# Reading a minibinder's interface with an ACT domain protein

The starting design is a 63-residue minibinder that rests one helix against a target helix and pairs a short strand with a target strand. Its target is the UPF0735 ACT domain-containing protein SAMN02744037_01805 from Tepidibacter, possibly just one domain of it.

Target sequence: MTKKVFYLIDEEVVPEIYKKVVEVKKILSSGKVSQVTEAVKVIGISRGAFYKYKDYVFLSTNDQLGHIVTLSFFLDHTKGVLSGVLNKVADLGGNIITINQNIPIDEVASLTLTIDTKDMKVSIDELIQEVKKLKGVCSLEILSRK

Starting design: DNMNLNARERRAFDRFLEDARFYKRRGRLSASLITRLFARFLDDVGGQPSSDVSISLDEIAHQ

The two are predicted to dock like this:
């Protein structure tokens, strides 16, 4: 039975026992080992520890949370500005998920990008600094960091 | 996508989709590549389409 409230915890501070519980679940689901007794022996925890924690500890399929950044821009509505921003973000390793730009008001368009920063080797602040240098970028701010 | 494209823009967008599908089938469609293909589409239509831009590159990459 799963509790209604869960915490997201960085793997680096998760106790090793919980990581091993997840690993036992993985090898059972893969079909490499069908018996819990053998799985826990392979991974190196007791059966008691596995059953104690198996219904409380999970690998989040959303372990990318905290890597998704939403940026808001005002851009000049001129040729090459939007594509220039997209290429710069890609150059810096930002993985663009969604792009939303409204028809401009007074020749300024509002742009919202959702970016997965998992693969970036620069900070989001460095990415923002580089994008702000591009011609036609009027302003930029972070709307959210998940 | 939720873009309202004219006929010329739609043809350019269809080329973008075909290119993305080509690289996906070959296991070579990265997040960077799909972004650059879309940026090329924008350049092809004169910088921006005549309507709002609203697209999920992640959804296209996984189709």
């Amino acid at each position: 039975m799963t509790k209604k409230v869960f915490y997201l915890i960085d793997e680096e501070v998760v106790p090793e026992i919980y990581k091993k519980v997840v690993e036992v679940k993985k090898i059972l689901s893969s079909g490499k080992v069908s018996q819990v007794t053998e799985a826990v022996k392979v991974i190196g925890i007791s059966r008691g520890a596995f059953y104690k924690y198996k219904d409380y500890v999970f690998l989040s399929t959303n372990d990318q949370l905290g890597h998704i950044v939403t940026l808001s821009f005002f851009l000049d509505h001129t040729k090459g500005v939007l594509s220039g921003v997209l290429n710069k973000v890609a150059d810096l390793g930002g993985n663009i998920i969604t792009i939303n730009q409204n028809i401009p008001i007074d020749e300024v368009a509002s742009l919202t990008l959702t970016i997965d920063t998992k693969d970036m080797k620069v900070s989001i602040d460095e990415l923002i600094q580089e994008v702000k240098k591009l011609k036609g970028v009027c302003s930029l701010e972070i709307l959210s960091r998940k | 996508d939720n873009m309202n494209l004219n006929a010329r823009e739609r043809r350019a967008f269809d080329r973008f989709l075909e290119d993305a599908r080509f690289y996906k089938r070959r296991g070579r469609l990265s997040a960077s590549l799909i972004t650059r293909l879309f940026a090329r589409f924008l350049d092809d239509v004169g910088g921006q389409p005549s309507s709002d831009v609203s697209i999920s590159l992640d959804e296209i990459a996984h189709q």

Residues numbered up to 63 here are the binder's, and all higher numbers are the target's. The binder's second helix lays T35, F38, A39 and L42 against the target around L82, S83, L86 and A90. A loop then passes H77 and Q101, leading into the strand and third helix, which follow the target from Q101 to I96.

Every structure and binding outcome below is a prediction, with no measurement behind it. Each mutant is compared with the template, meaning the best design so far.

## The loop, the strand and the neighbouring helices

Q: What does A31P/S51G/D52P/E59A do to the starting design?

A: This mutant is more likely to bind, by the model, and becomes the template. In the loop, P52 stays against the target's I103 but gives up aspartate's hydrogen bond to that backbone and its contact with N102. P31 meets N95 as alanine did, while G51 and A59 have no lasting partner. The contacts do not explain the gain, though proline and glycine may favor the bound backbone shape.

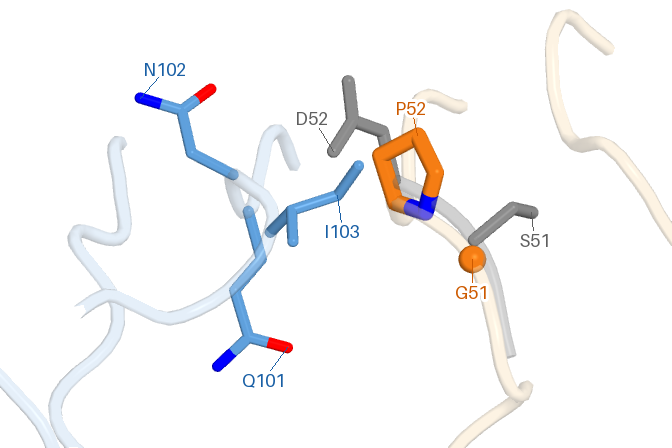
D52P and S51G near target Q101, N102 and I103, with old side chains gray, new ones orange and target residues blue. Only one of the repeated predictions is pictured each time, with dashes for its possible hydrogen bonds; the text counts only contacts that most of the models share.

Q: How does F38P/V53N/I55Y/L57W fare?

A: It is expected to reduce affinity sharply. The template's F38, I55 and L57 all gather around the target's I99, whereas the mutant has no reliable placement. Proline within a helix and bulkier rings at 55 and 57 are plausible causes, but their effects cannot be separated.

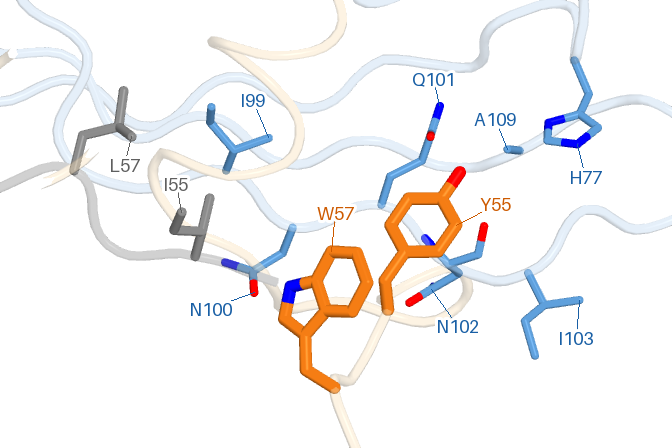
L57W and I55Y, laid onto the template's pose, near target I99, N100, Q101 and I103.

Q: What about I55H alone, in the strand?

A: The model makes binding far less likely. Histidine keeps the backbone hydrogen bond with the target's I99 but loses isoleucine's packing against it. The neighbouring S54 also loses its bond to N100, although Q48 gains one to the backbone of D76. Strand pairing apparently needs support from a nonpolar side chain here.

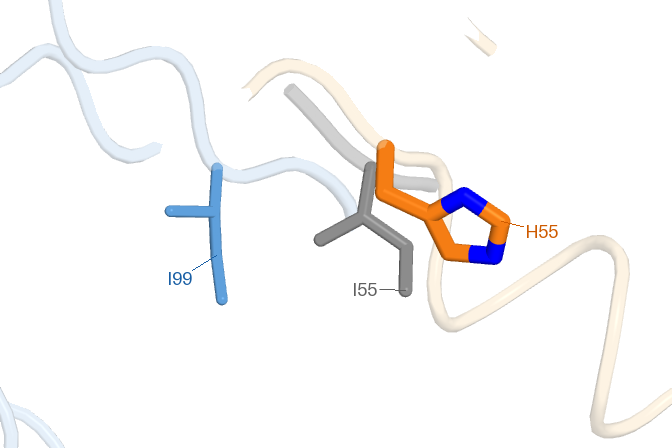
I55H beside target I99.

Q: Along the second helix and into the loop, what follows from R36Q/A39L/D43Q/G46E?

A: A large loss of affinity is expected. L39 reaches further, to the target's L86 and N87, and E46 forms a salt bridge with K79. However, the R36 salt bridge to D91 and the D43 hydrogen bond to S83 disappear, and T35 leaves L86 and A90. The new contacts seem not to repay the disturbance to the helix.

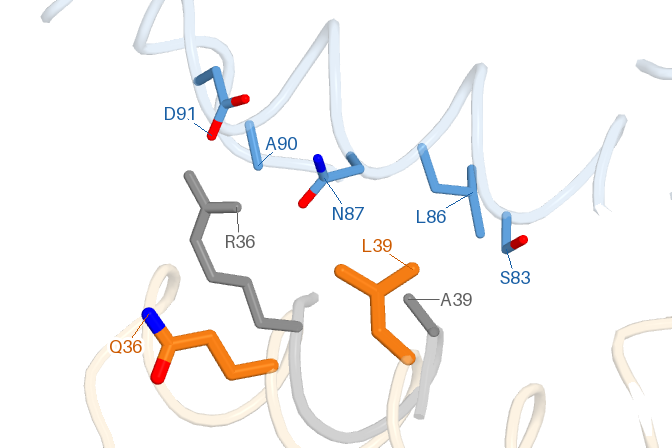
A39L and R36Q facing target S83, L86, N87, A90 and D91.

Q: Does Q48F, in the loop, help or hurt?

A: It is expected to help, and F48 joins the template. Glutamine hydrogen-bonds to the target's H77 and Q101; phenylalanine surrenders those bonds and lies against H77, T78, L82 and Q101. Covering this surface with a ring is probably worth more than polar bonds that water can also supply.

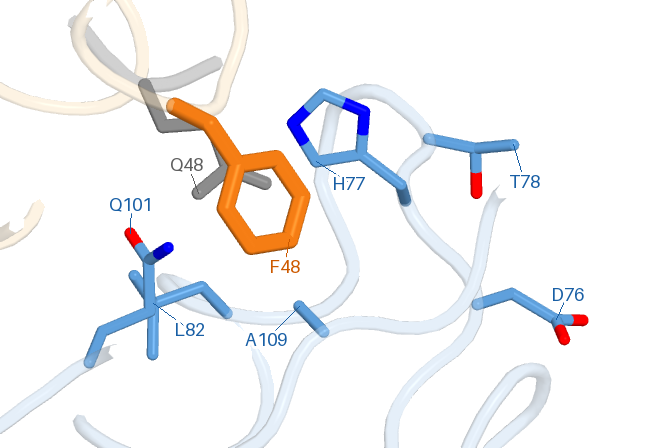
Q48F among target H77, T78, L82 and Q101.

Q: What happens with V53A, in the strand?

A: Binding becomes less likely, by the model. The backbone bond to the target's Q101 survives, but valine's packing on that residue is gone. New backbone bonds from P49 and G51 to Q101 apparently do not compensate for the smaller side chain.

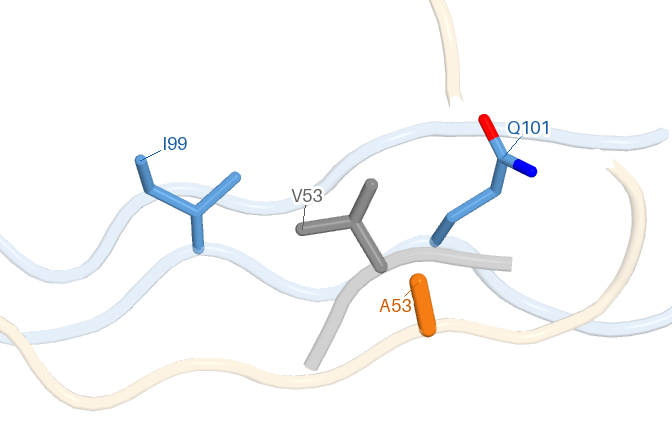
V53A beside target I99 and Q101.

## The third helix and the edges of the site

Q: Where does R36K/G51S/S56D/L57Y lead?

A: This combination is expected to hurt badly. K36 preserves the salt bridge with the target's D91, and neither S51 nor D56 holds a contact. Y57 shifts to N95 and I96, losing leucine's packing on I99 and backbone pairing with I97, while F38 leaves L86. Tyrosine may fit poorly where leucine sits, though it is not tested alone.

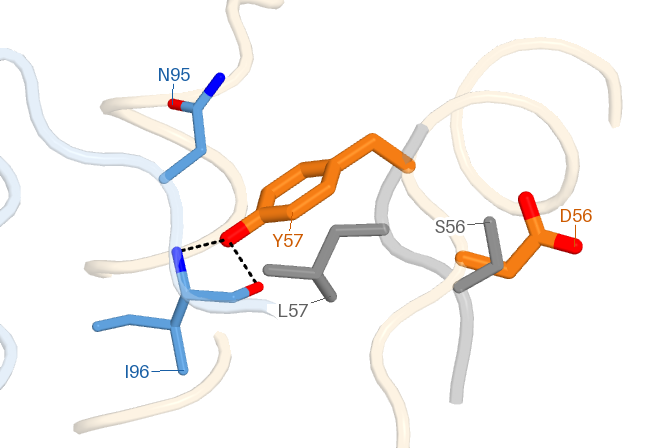
L57Y and S56D near target N95 and I96, with the old binder laid onto the new pose.

Q: And F38I/P52M/L57A/D58I?

A: Expected affinity falls steeply. I38 only grazes the target's L86 and I99, and A57 no longer reaches I96 or I99. M52 leaves I103, and position 58 loses its backbone bond to I97. Thinner hydrophobic packing around I99 is a likely contributor.

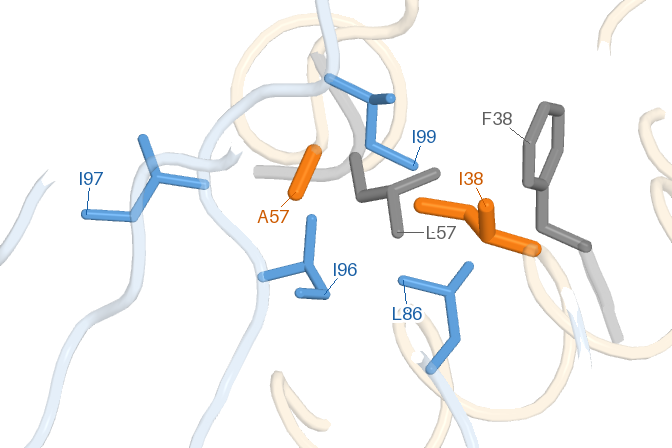
L57A and F38I around target L86, I96, I97 and I99.

Q: How does S30N/P31A/F48E/P52D compare?

A: By the model, it is less likely to bind. E48 hydrogen-bonds to the target's H77 and Q101 but lacks the ring's packing on T78 and Q101. D52 regains its bond to the I103 backbone, A31 still meets N95, and N30 has no steady partner. The mutant undoes parts of both earlier gains, so the cost may be shared.

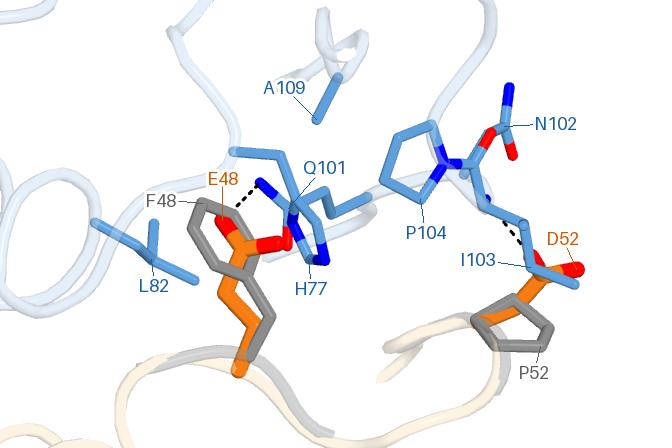
F48E and P52D near target H77, L82, Q101 and I103.

Q: What does P31K do at the start of the second helix?

A: Predicted binding is essentially unchanged, and the template keeps proline. Lysine touches the target's N95 just as proline and alanine do, which suggests a tolerant position.

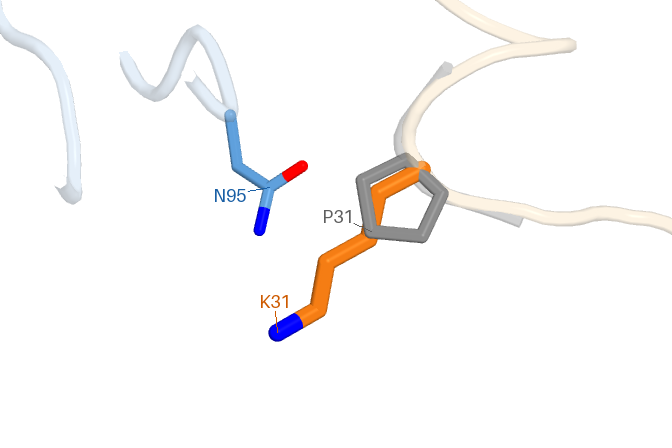
P31K beside target N95.

## The strand and its surroundings

Q: Back in the strand, what comes of I55V?

A: It is expected neither to help nor to hurt, so I55 stays. Valine retains both the backbone bond and the packing with the target's I99. Set against histidine, this suggests that branched, nonpolar character matters more than one extra carbon.

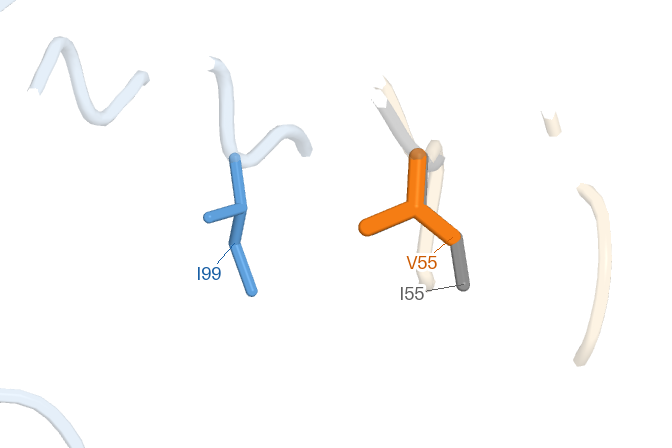
I55V beside target I99.

Q: What is the effect of A39R/I55F/L57R/D58V?

A: The mutant is much less likely to bind, by the model, and its position on the target is uncertain. In the template, A39 sits against S83 and L57 against the nonpolar I96 and I99. Long, charged arginines plausibly suit neither place, but the other mutations may contribute.

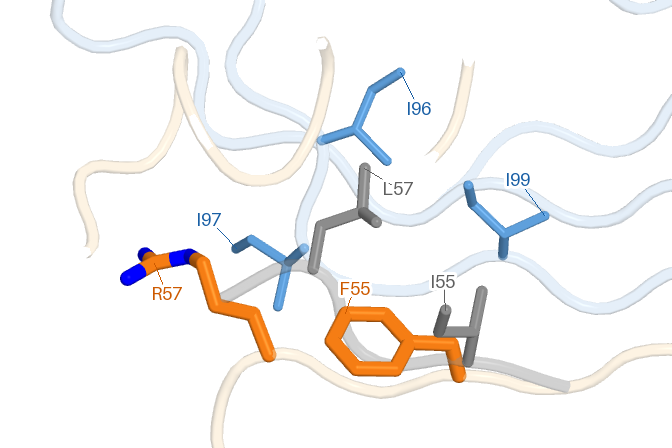
L57R and I55F near target I96, I97 and I99.

Q: Suppose the mutations are F38N/D43N/G51N/P52V?

A: They are expected to reduce affinity greatly, and no dependable arrangement emerges. Small, polar asparagine seems a poor substitute for the F38 ring on the target's L86 and I99. The residues that meet S83 and I103 change too, so the cause remains open.

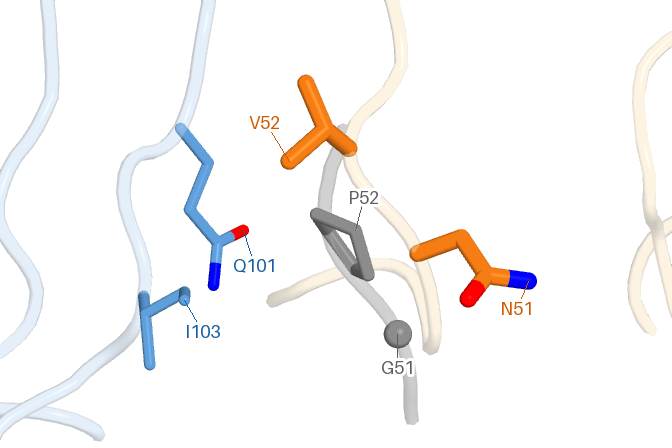
P52V and G51N near target Q101 and I103.

Q: How does F38I/F48L/V53A/I55V, which keeps each site nonpolar, turn out?

A: Binding is far less likely, by the model, which cannot settle on a pose. Every side chain shrinks, at positions that cover the target's L82, L86, I99 and Q101 in the template. Alone, I55V is neutral and V53A costs less than this, so the lost rings, or the combined loss of volume, probably matter.

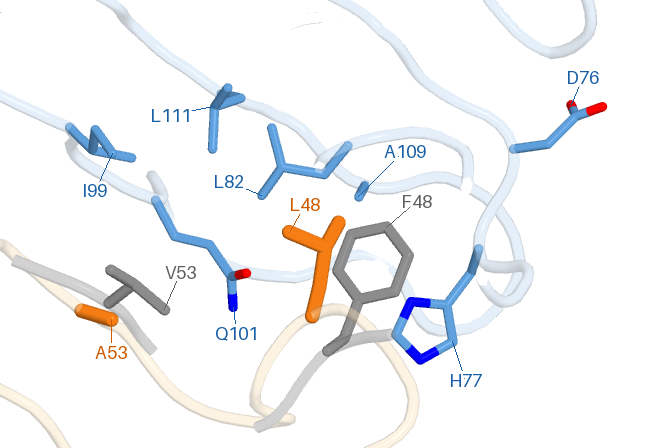
F48L and V53A near target H77, L82, I99 and Q101.

Q: What if position 53 grows, with V53W?

A: Expected affinity stays about level, and V53 remains. Tryptophan keeps valine's contacts with the target's Q101, adds a hydrogen bond there, and reaches L82, I99 and L111. Meanwhile F48 loses Q101, L57 loses I99, and S54 loses its hydrogen bond to N100. The gains and losses may simply cancel.

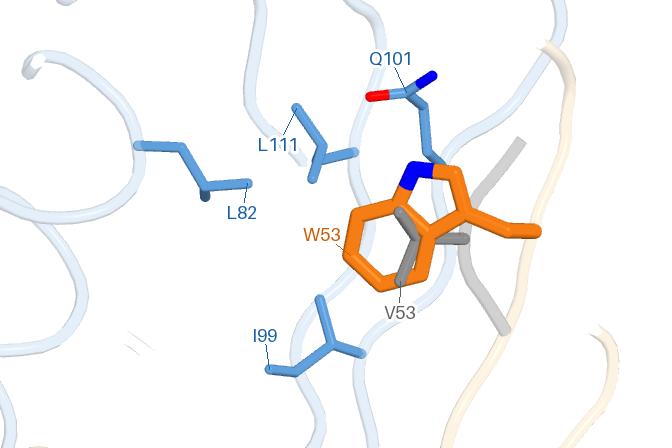
V53W among target L82, I99, Q101 and L111.

Q: Across the loop and strand, what does G47A/P49E/V53T/S54R bring?

A: It is expected to hurt severely. A47 now touches the target's H77, while F48 loses its packing on H77, T78 and L82. T53 keeps only its backbone bond to Q101, R54 trades a hydrogen bond for packing on N100, and E49 finds no partner. Replacing glycine and proline may reshape the loop and unseat the ring.

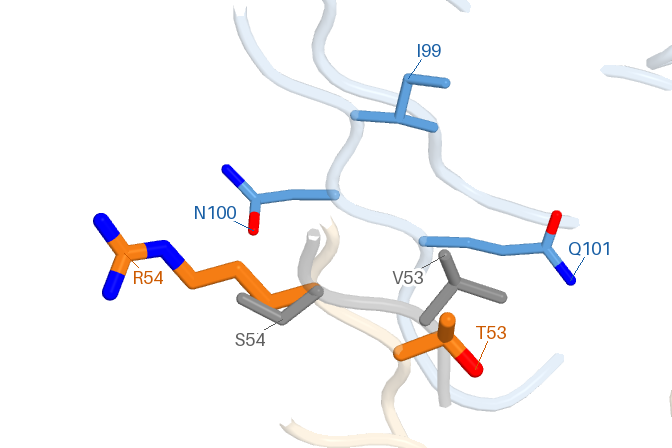
V53T and S54R along target I99, N100 and Q101.

## The helical face and the strand together

Q: How does S32Y/L42W/V53S/L57I perform?

A: The model rates it far less likely to bind. Y32 gains a hydrogen bond to the target's D91, and I57 keeps leucine's contacts. Yet packing is lost between position 42 and S83, position 53 and Q101, and D58 and I97. These mixed changes do not readily explain so large a drop.

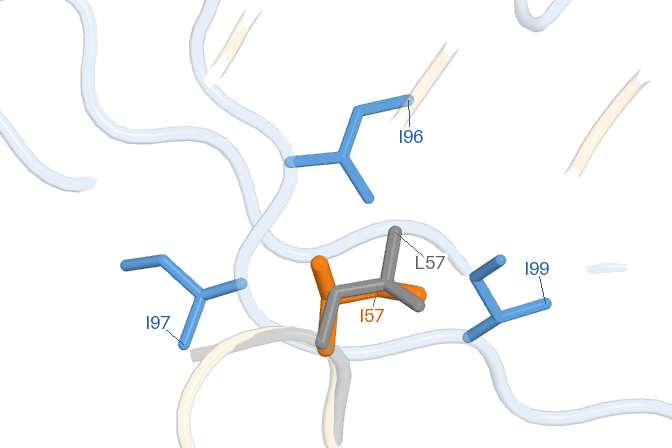
L57I beside target I96, I97 and I99.

Q: What about F38L/L42R/D43S/I55S?

A: A steep reduction in affinity is expected, with no trustworthy pose. Charge replaces the leucine that covers the target's L82, serine replaces the isoleucine on I99, and residues 38 and 43 both shrink. Losing so much nonpolar surface probably undermines helix and strand together.

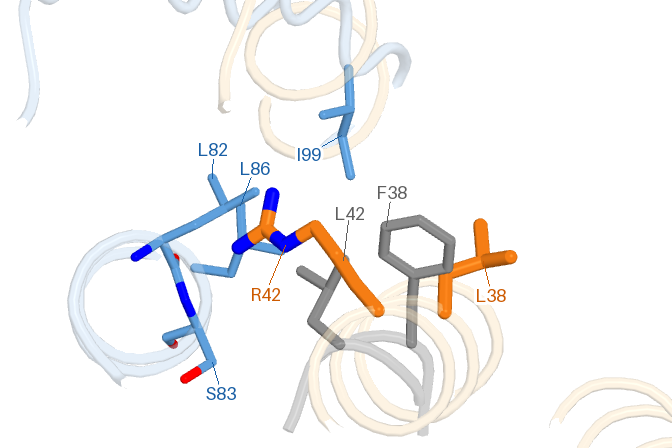
L42R and F38L, laid onto the template's pose, near target L82, S83, L86 and I99.

## The whole interface

The best design carries A31P/Q48F/S51G/D52P/E59A. By the model, it is more likely to bind than the starting design, and its interface is predicted with confidence.

Final design: DNMNLNARERRAFDRFLEDARFYKRRGRLSPSLITRLFARFLDDVGGFPSGPVSISLDAIAHQ

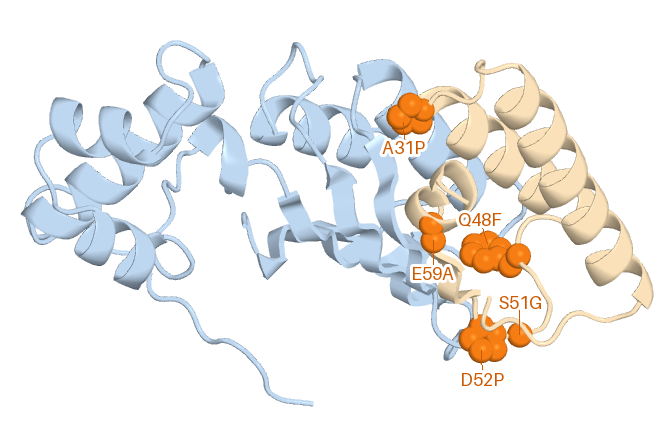
The final complex, with the target pale blue, the binder pale orange and side chains that differ from the start as orange spheres.

The predictions favor a hydrophobic core in which the binder's F38, L42, I55 and L57 cover the target's L82, L86, I96 and I99, beside backbone pairing with I97, I99 and Q101. Single mutations give the clearest preferences: phenylalanine over glutamine at 48, isoleucine or valine over histidine at 55, and valine or tryptophan over alanine at 53. Position 31 appears permissive.

Evidence elsewhere comes only from combined mutations. It favors keeping the ring at 38, the leucines at 42 and 57, the loop's glycines and prolines, and the polar links from R36 to the target's D91 and from D43 to its S83. The predictions discourage putting charged or polar residues in the core, shrinking several core side chains at once, and adding bulk that displaces existing contacts.